Mutating a minibinder against 3-oxoacyl-ACP reductase

The target is 3-oxoacyl-ACP reductase from Rhodobacterales.

Target sequence: MQRVLVTAGASGIGYALAEAFYAEGYKVWIIDVSENDLKKCPKNWEQTKLDVSDENAMGDLFSTINNKWGGLDVLCANAGTAGATELIEDQDL

Starting minibinder: DSSLSEFKFNYNGRTYYLVIDRETGRARLYSEDKEDAVVVKAFFSPEEEEDEELPEEVEELLSGFSPEQQRFLRRLAKAFGVRLIISIQ

Co-folded model of the target and the binder:
Amino acid sequence: MQRVLVTAGASGIGYALAEAFYAEGYKVWIIDVSENDLKKCPKNWEQTKLDVSDENAMGDLFSTINNKWGGLDVLCANAGTAGATELIEDQDL
Amino acid sequence: DSSLSEFKFNYNGRTYYLVIDRETGRARLYSEDKEDAVVVKAFFSPEEEEDEELPEEVEELLSGFSPEQQRFLRRLAKAFGVRLIISIQ
């Protein structure tokens, strides 16, 4: 079973990606700074309120992932919750 | 053990398909309408857990994050040997 962590996963495109991974049978872990947005997410996702500037919270997160899942397979990084990915043409066809 | 993975999701009222080729590290995002194309970038963690140089493309992708986010992502990828990192910008 594949294990994915999605940053900024409680809203926006991060949430949509988390849903897609979950629908494909992944175990889903989301992190976000917004407790209110996290409350609205499915309870069967692992959820962590995290500000990446908080060194202790990062250490706790790493320990928890090791204890519950034994590791990760995919990291889906999202820089923000604000909106659409910038449109970029694919130049390598 | 196919090298292609496909994920369907909805965003802003559109259906998108994320296709990941795990052998090449390329990820492409297509809309169902095919009127928009949004390129997401993906990269693989190195097989070895040591301090090693990342490809320039991966470094460019990380430069779009804050310094704190970059540190977090590097530490996480190194700690867990993550095979793919997908960046949405």

None of these binders has been made or assayed, so every structure and binding effect is a prediction.

1. The first variant combines R28S, V39N and R75N. Binder R28 and V39 have no lasting target contact, while R75, on helix 2, forms a salt bridge with target E55 and leans on F62. The variant comes out ahead in the prediction and becomes the parent sequence. N75 keeps the F62 contact without the salt bridge, and the other two positions stay off the target. That ion pair seems dispensable, but the contacts do not explain the gain.

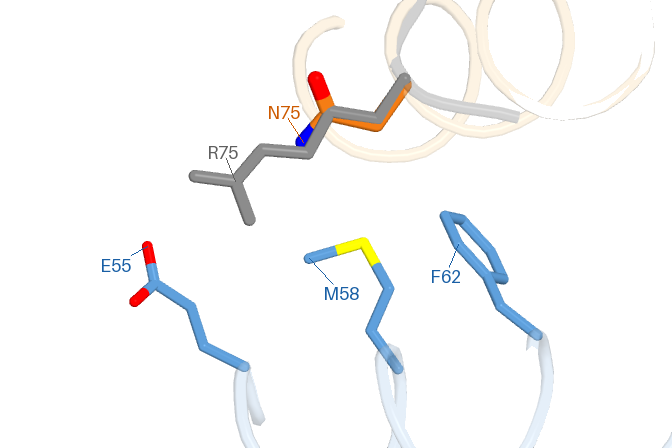
R75N beside target E55, M58 and F62, with the old side chain gray, the new one orange and target residues blue. Each close-up shows one of several predicted models, with close polar atoms joined by dashes; a bond that most other predictions lack is treated as absent in the text.

2. V38F enlarges a valine on binder strand 4 that makes no steady contact. The mutation is predicted to boost binding and is kept. F38 reaches target I13, probably burying hydrophobic surface that valine is too short to cover. Elsewhere, binder R83 gains a backbone hydrogen bond with target D73, while binder I86 leaves target F21 and C76.

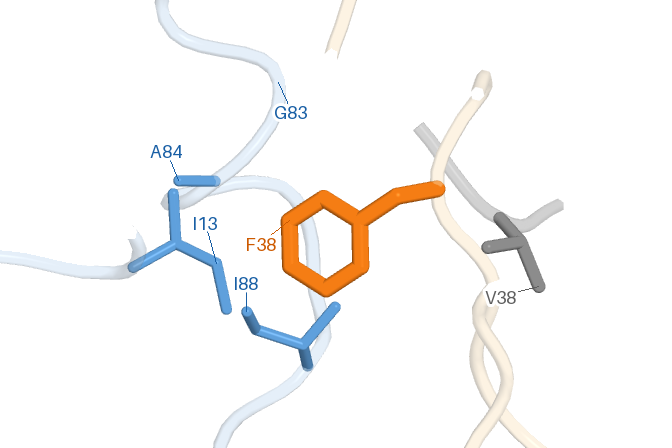
V38F with target I13, G83, A84 and I88.

3. F80L removes a helix 2 ring that sits among target F62, I65, N66, G71 and L72. The modelled interface deteriorates sharply, and F80 stays. No reliable bound arrangement emerges, suggesting that leucine is too small to fill this broad site.

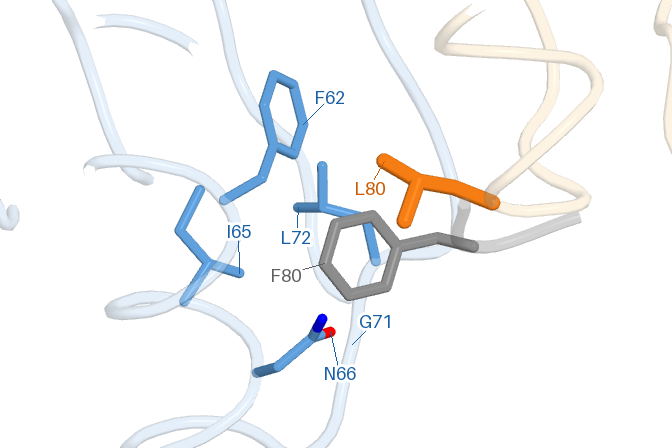
F80L among target F62, I65, N66, G71 and L72.

4. F38Y adds a hydroxyl to the binder ring resting on target I13. This variant is expected to be a weaker binder and is dropped. Y38 still meets I13, and binder E68 and Q89 pick up target S53 and A79, respectively. The cost may lie in bringing a polar group up to a hydrophobic patch.

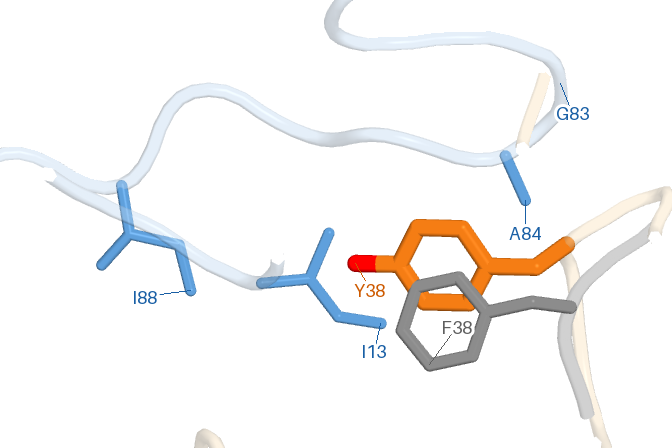
F38Y near target I13, G83, A84 and I88.

5. Next come F7M, Y16F, F72E and I88Y. Binder F7 covers target F21, E24 and Y26, binder Y16 has no steady partner, and binder F72 nestles among target I31, L50, V52, M58, L61 and F62. Binder I88 touches target L17 and N78 and makes backbone hydrogen bonds with A77 and A79. The set comes out far behind in the prediction and is discarded. The binder cannot be placed with confidence. A carboxylate in the greasy site around position 72 is a plausible cause, though it is not isolated here.

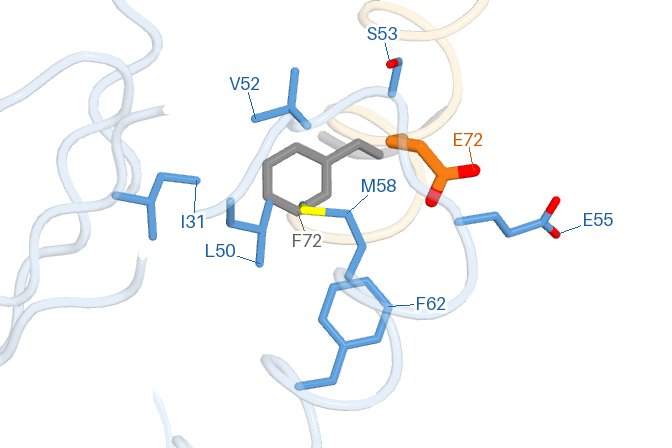
F72E with target I31, L50, V52, M58 and F62.

6. This variant carries R14K, R71K, V82L and S87P. In the binder, R14 is off the interface, R71 pairs with target E55, V82 lies against target L72, V74 and L75, and S87 grazes target A77. Predicted binding diminishes greatly, so the parent sequence stands. There is no trustworthy complex to inspect. Proline might distort strand 6, which pairs with the target backbone, but the other mutations could also contribute.

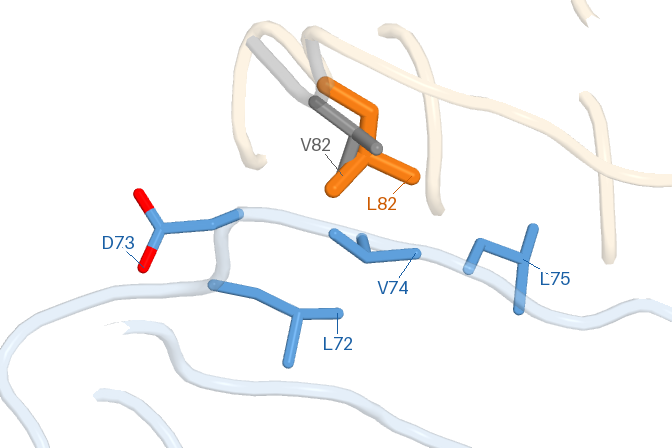
V82L beside target L72, D73, V74 and L75.

7. N12D, F38L and F72Y change a binder loop residue with no steady contact, the ring on target I13, and the ring in the hydrophobic site around target V52 and M58. A much weaker binder is expected, and none is kept. With no dependable docked structure, the loss cannot be assigned to any one mutation.

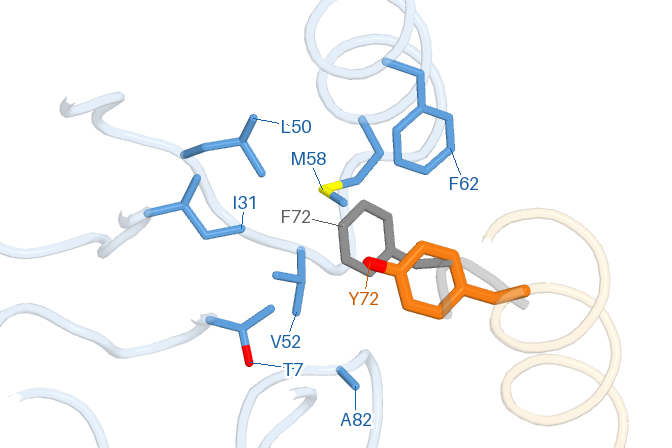
F72Y among target I31, L50, V52, M58 and F62.

8. K8W, N12K and D36M alter the binder's periphery: K8 only brushes target A20, and the other two have no persistent partner. The variant falls far behind in the prediction and is set aside. Its binding geometry is uncertain, and the sparse original contacts offer no explanation.

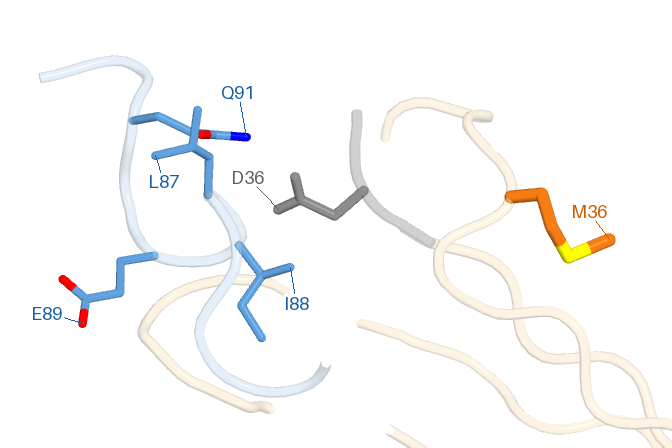
D36M, with the variant overlaid on the parent sequence's pose, near target L87, I88, E89 and Q91.

9. F9L, G25R, R71E and F72Y arrive together. On binder strand 1, F9 lies along target I13, A16, L17 and A20. Binder G25 has no steady contact, R71 bridges to target E55, and F72 occupies the hydrophobic site. The modelled interface improves, making this the parent sequence. L9 keeps all but I13, R25 and E71 hold no target residue, and Y72 lies against target S53, E55 and M58. Binder Q69 gains target V52 and S53, and binder L73 trades target A77 for V52, while binder N75 and L76 release target F62. Helix 2 seems to resettle with tyrosine at the site's more polar rim, although no single mutation can take the credit.

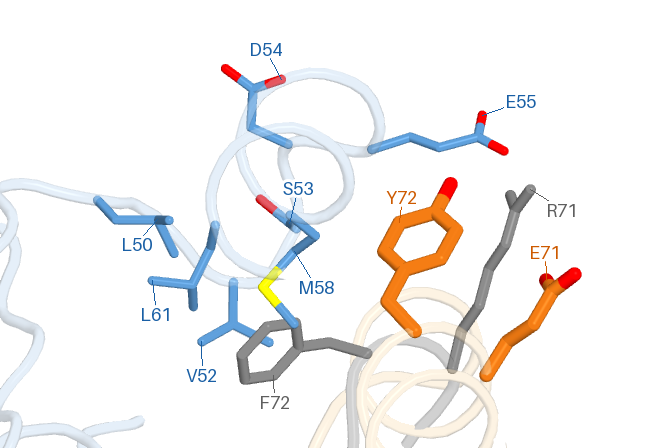
F72Y and R71E with target V52, S53, E55 and M58.

10. V82L, now alone, lengthens a binder loop residue touching target L72 and V74. It is predicted to diminish binding severely, so valine remains. L82 adds target D73, and binder L18 reaches target F21. On helix 2, however, Q69 loses target S53, L73 loses target V52, and L76 swaps target L5 for F62. The extra bulk may nudge the helix out of its seat.

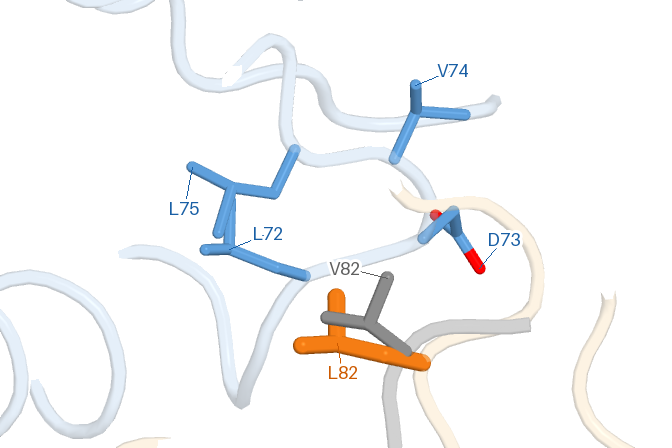
V82L against target L72, D73, V74 and L75.

11. S45W, Y72F and L73I involve a binder loop serine off the interface, the tyrosine on target S53, E55 and M58, and the leucine on target V52 and L75. The combination comes out behind in the prediction and is not retained. W45 finds no partner, F72 returns to the hydrophobic site, and I73 touches target L75 and A77. Binder Q69 loses target S53, and binder L84 loses its backbone hydrogen bond to target D73. Refilling the site apparently does not offset the other changes.

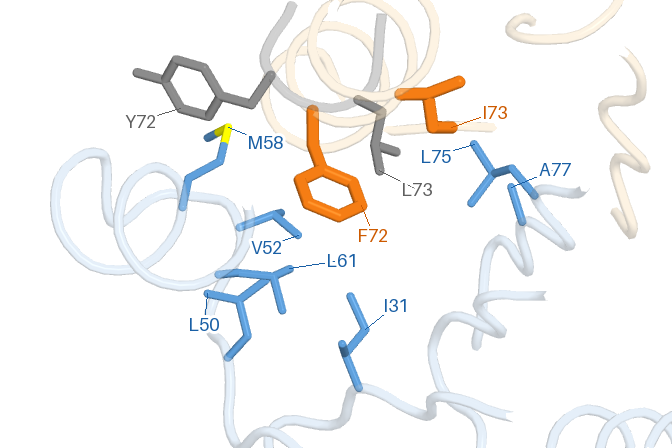
Y72F and L73I with target I31, V52, M58, L75 and A77.

12. I88H replaces the strand 6 isoleucine that rests on target L17. The modelled interface deteriorates badly, and the mutation is dropped. No convincing binding mode is found. A polar imidazole is probably a poor substitute for a branched hydrocarbon that suits both the strand and its leucine partner.

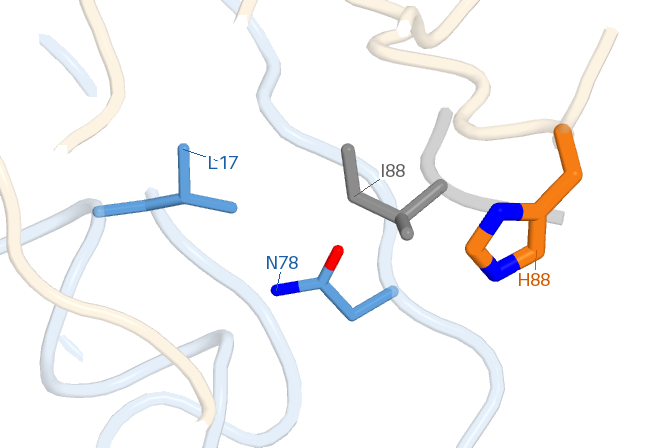
I88H, with the variant overlaid on the parent sequence's pose, beside target L17 and N78.

13. Here the mutations are L62V, Q69N, V82Y and I85L. In the binder, L62 skims target A77, Q69 meets target V52 and S53, V82 meets target L72 and V74, and I85 rests on target L75. The variant is expected to be a far weaker binder and is discarded. The binder shifts, and of the four only L85 keeps its contact. Binder Y11 also loses target A16, and binder F65 loses target N78 and A79. Crowding at position 82 would fit the V82L result, but is only one candidate.

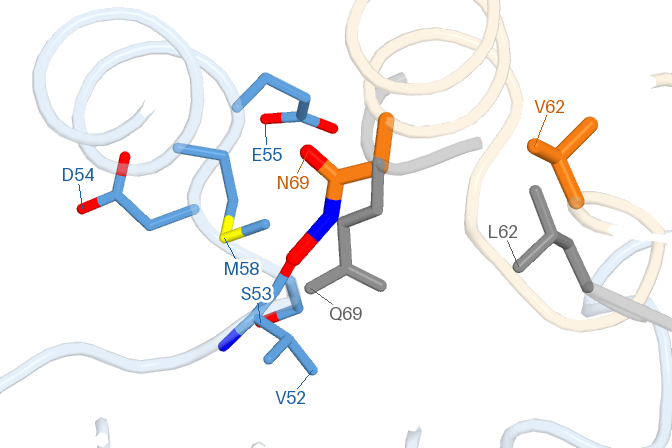
Q69N and L62V, with the old binder superposed on the new pose, near target V52, S53 and E55.

14. F65L, Q69E, A79E and V82L are combined. The binder's loop residue F65 covers target A77, N78 and A79, and binder A79 touches target F62; Q69 and V82 have the partners just described. Predicted binding diminishes, leaving the parent sequence unchanged. In a shifted pose, L65, E69 and E79 all disengage, L82 touches target L72, D73 and V74, and binder Y72 loses target S53 and M58. Removing a ring and putting charges beside nonpolar residues may both loosen the packing.

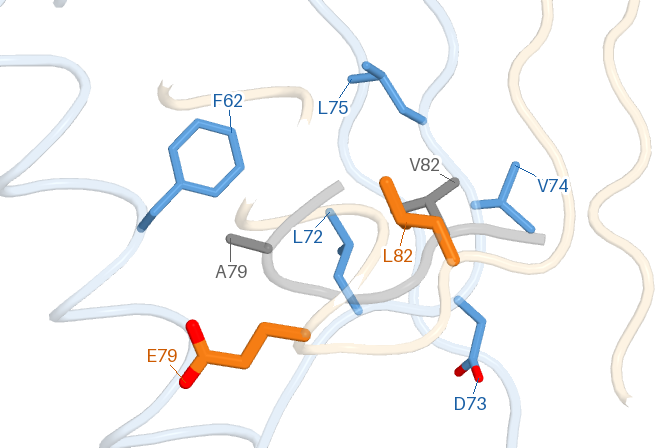
V82L and A79E with target F62, L72, D73 and V74.

15. Y72D puts a short acid in place of the binder ring on target S53, E55 and M58. It comes out behind in the prediction and is not kept. The binder moves, D72 meets target T85 instead, and binder F65 leaves target A77, N78 and A79. Aspartate probably cannot cover M58 and may be repelled by E55.

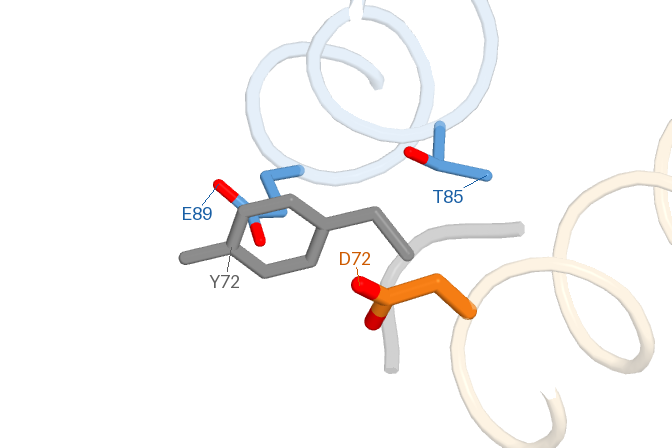
Y72D, with the old binder superposed on the new pose, near target T85 and E89.

16. Y72R exchanges the same ring, on target S53, E55 and M58, for a long basic side chain. A weaker binder is expected, so tyrosine stays. R72 finds no steady partner, not even E55. The pose shifts, bringing binder L73 onto target I88 and again stripping binder F65 of those contacts. Since both charges lose ground, ring packing seems to matter more here than electrostatics.

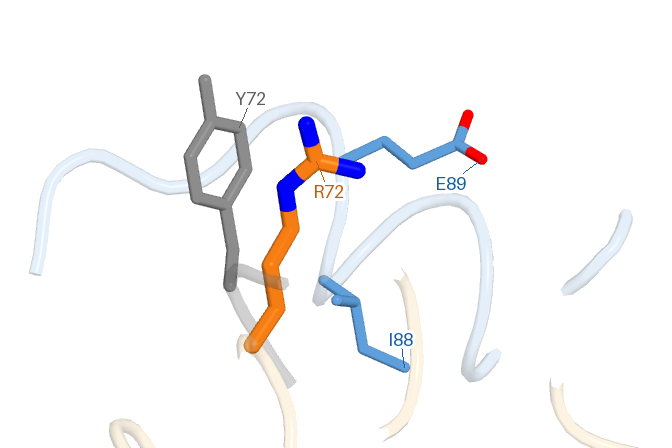
Y72R, with the old binder superposed on the new pose, near target I88 and E89.

17. F38Y, L62I and L76I change binder residues that respectively rest on target I13, graze A77 and touch L5. The modelled interface deteriorates steeply, and the parent sequence is retained. The binder has no reliable placement. F38Y is already unfavorable alone, and two β-branched residues in helices may add to the cost.

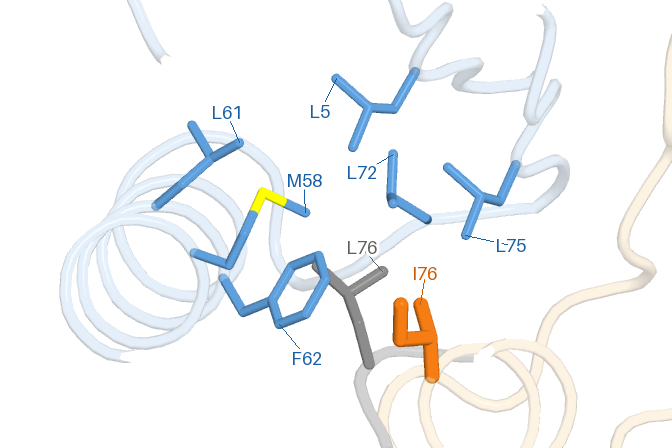
L76I among target L5, M58, F62, L72 and L75.

The best design is variant 9, which carries F9L, G25R, R28S, V38F, V39N, R71E, F72Y and R75N. It comes out far ahead of the start in the prediction, with a confidently modelled interface.

Final sequence: DSSLSEFKLNYNGRTYYLVIDRETRRASLYSEDKEDAFNVKAFFSPEEEEDEELPEEVEELLSGFSPEQQEYLRNLAKAFGVRLIISIQ

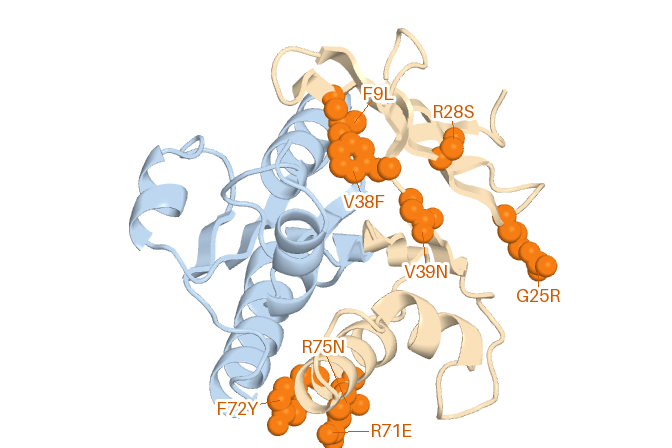
The final complex, with the target pale blue, the binder pale orange and side chains that differ from the start as orange spheres.

The predictions favor a binder that pairs its backbone with the target's and surrounds that seam with hydrophobic packing. Binder R83, L84 and I86 supply the backbone hydrogen bonds to target D73, L75 and A77. On one flank, binder F7, L9 and Y11 cover the target from G12 to Y26, with phenylalanine preferred at binder position 38 for target I13, and isoleucine at 88 for target L17. Binder F65 covers target A77 to A79. On the other flank, helix 2 packs through Q69, L73, L76 and A79, and fares best with an uncharged aromatic at 72 and phenylalanine at 80, followed by a compact valine at 82. Salt bridges to target E55 appear optional. The predictions argue against extra bulk at binder position 82, a smaller side chain at 80, either charge at 72, and added polarity at 38 or 88.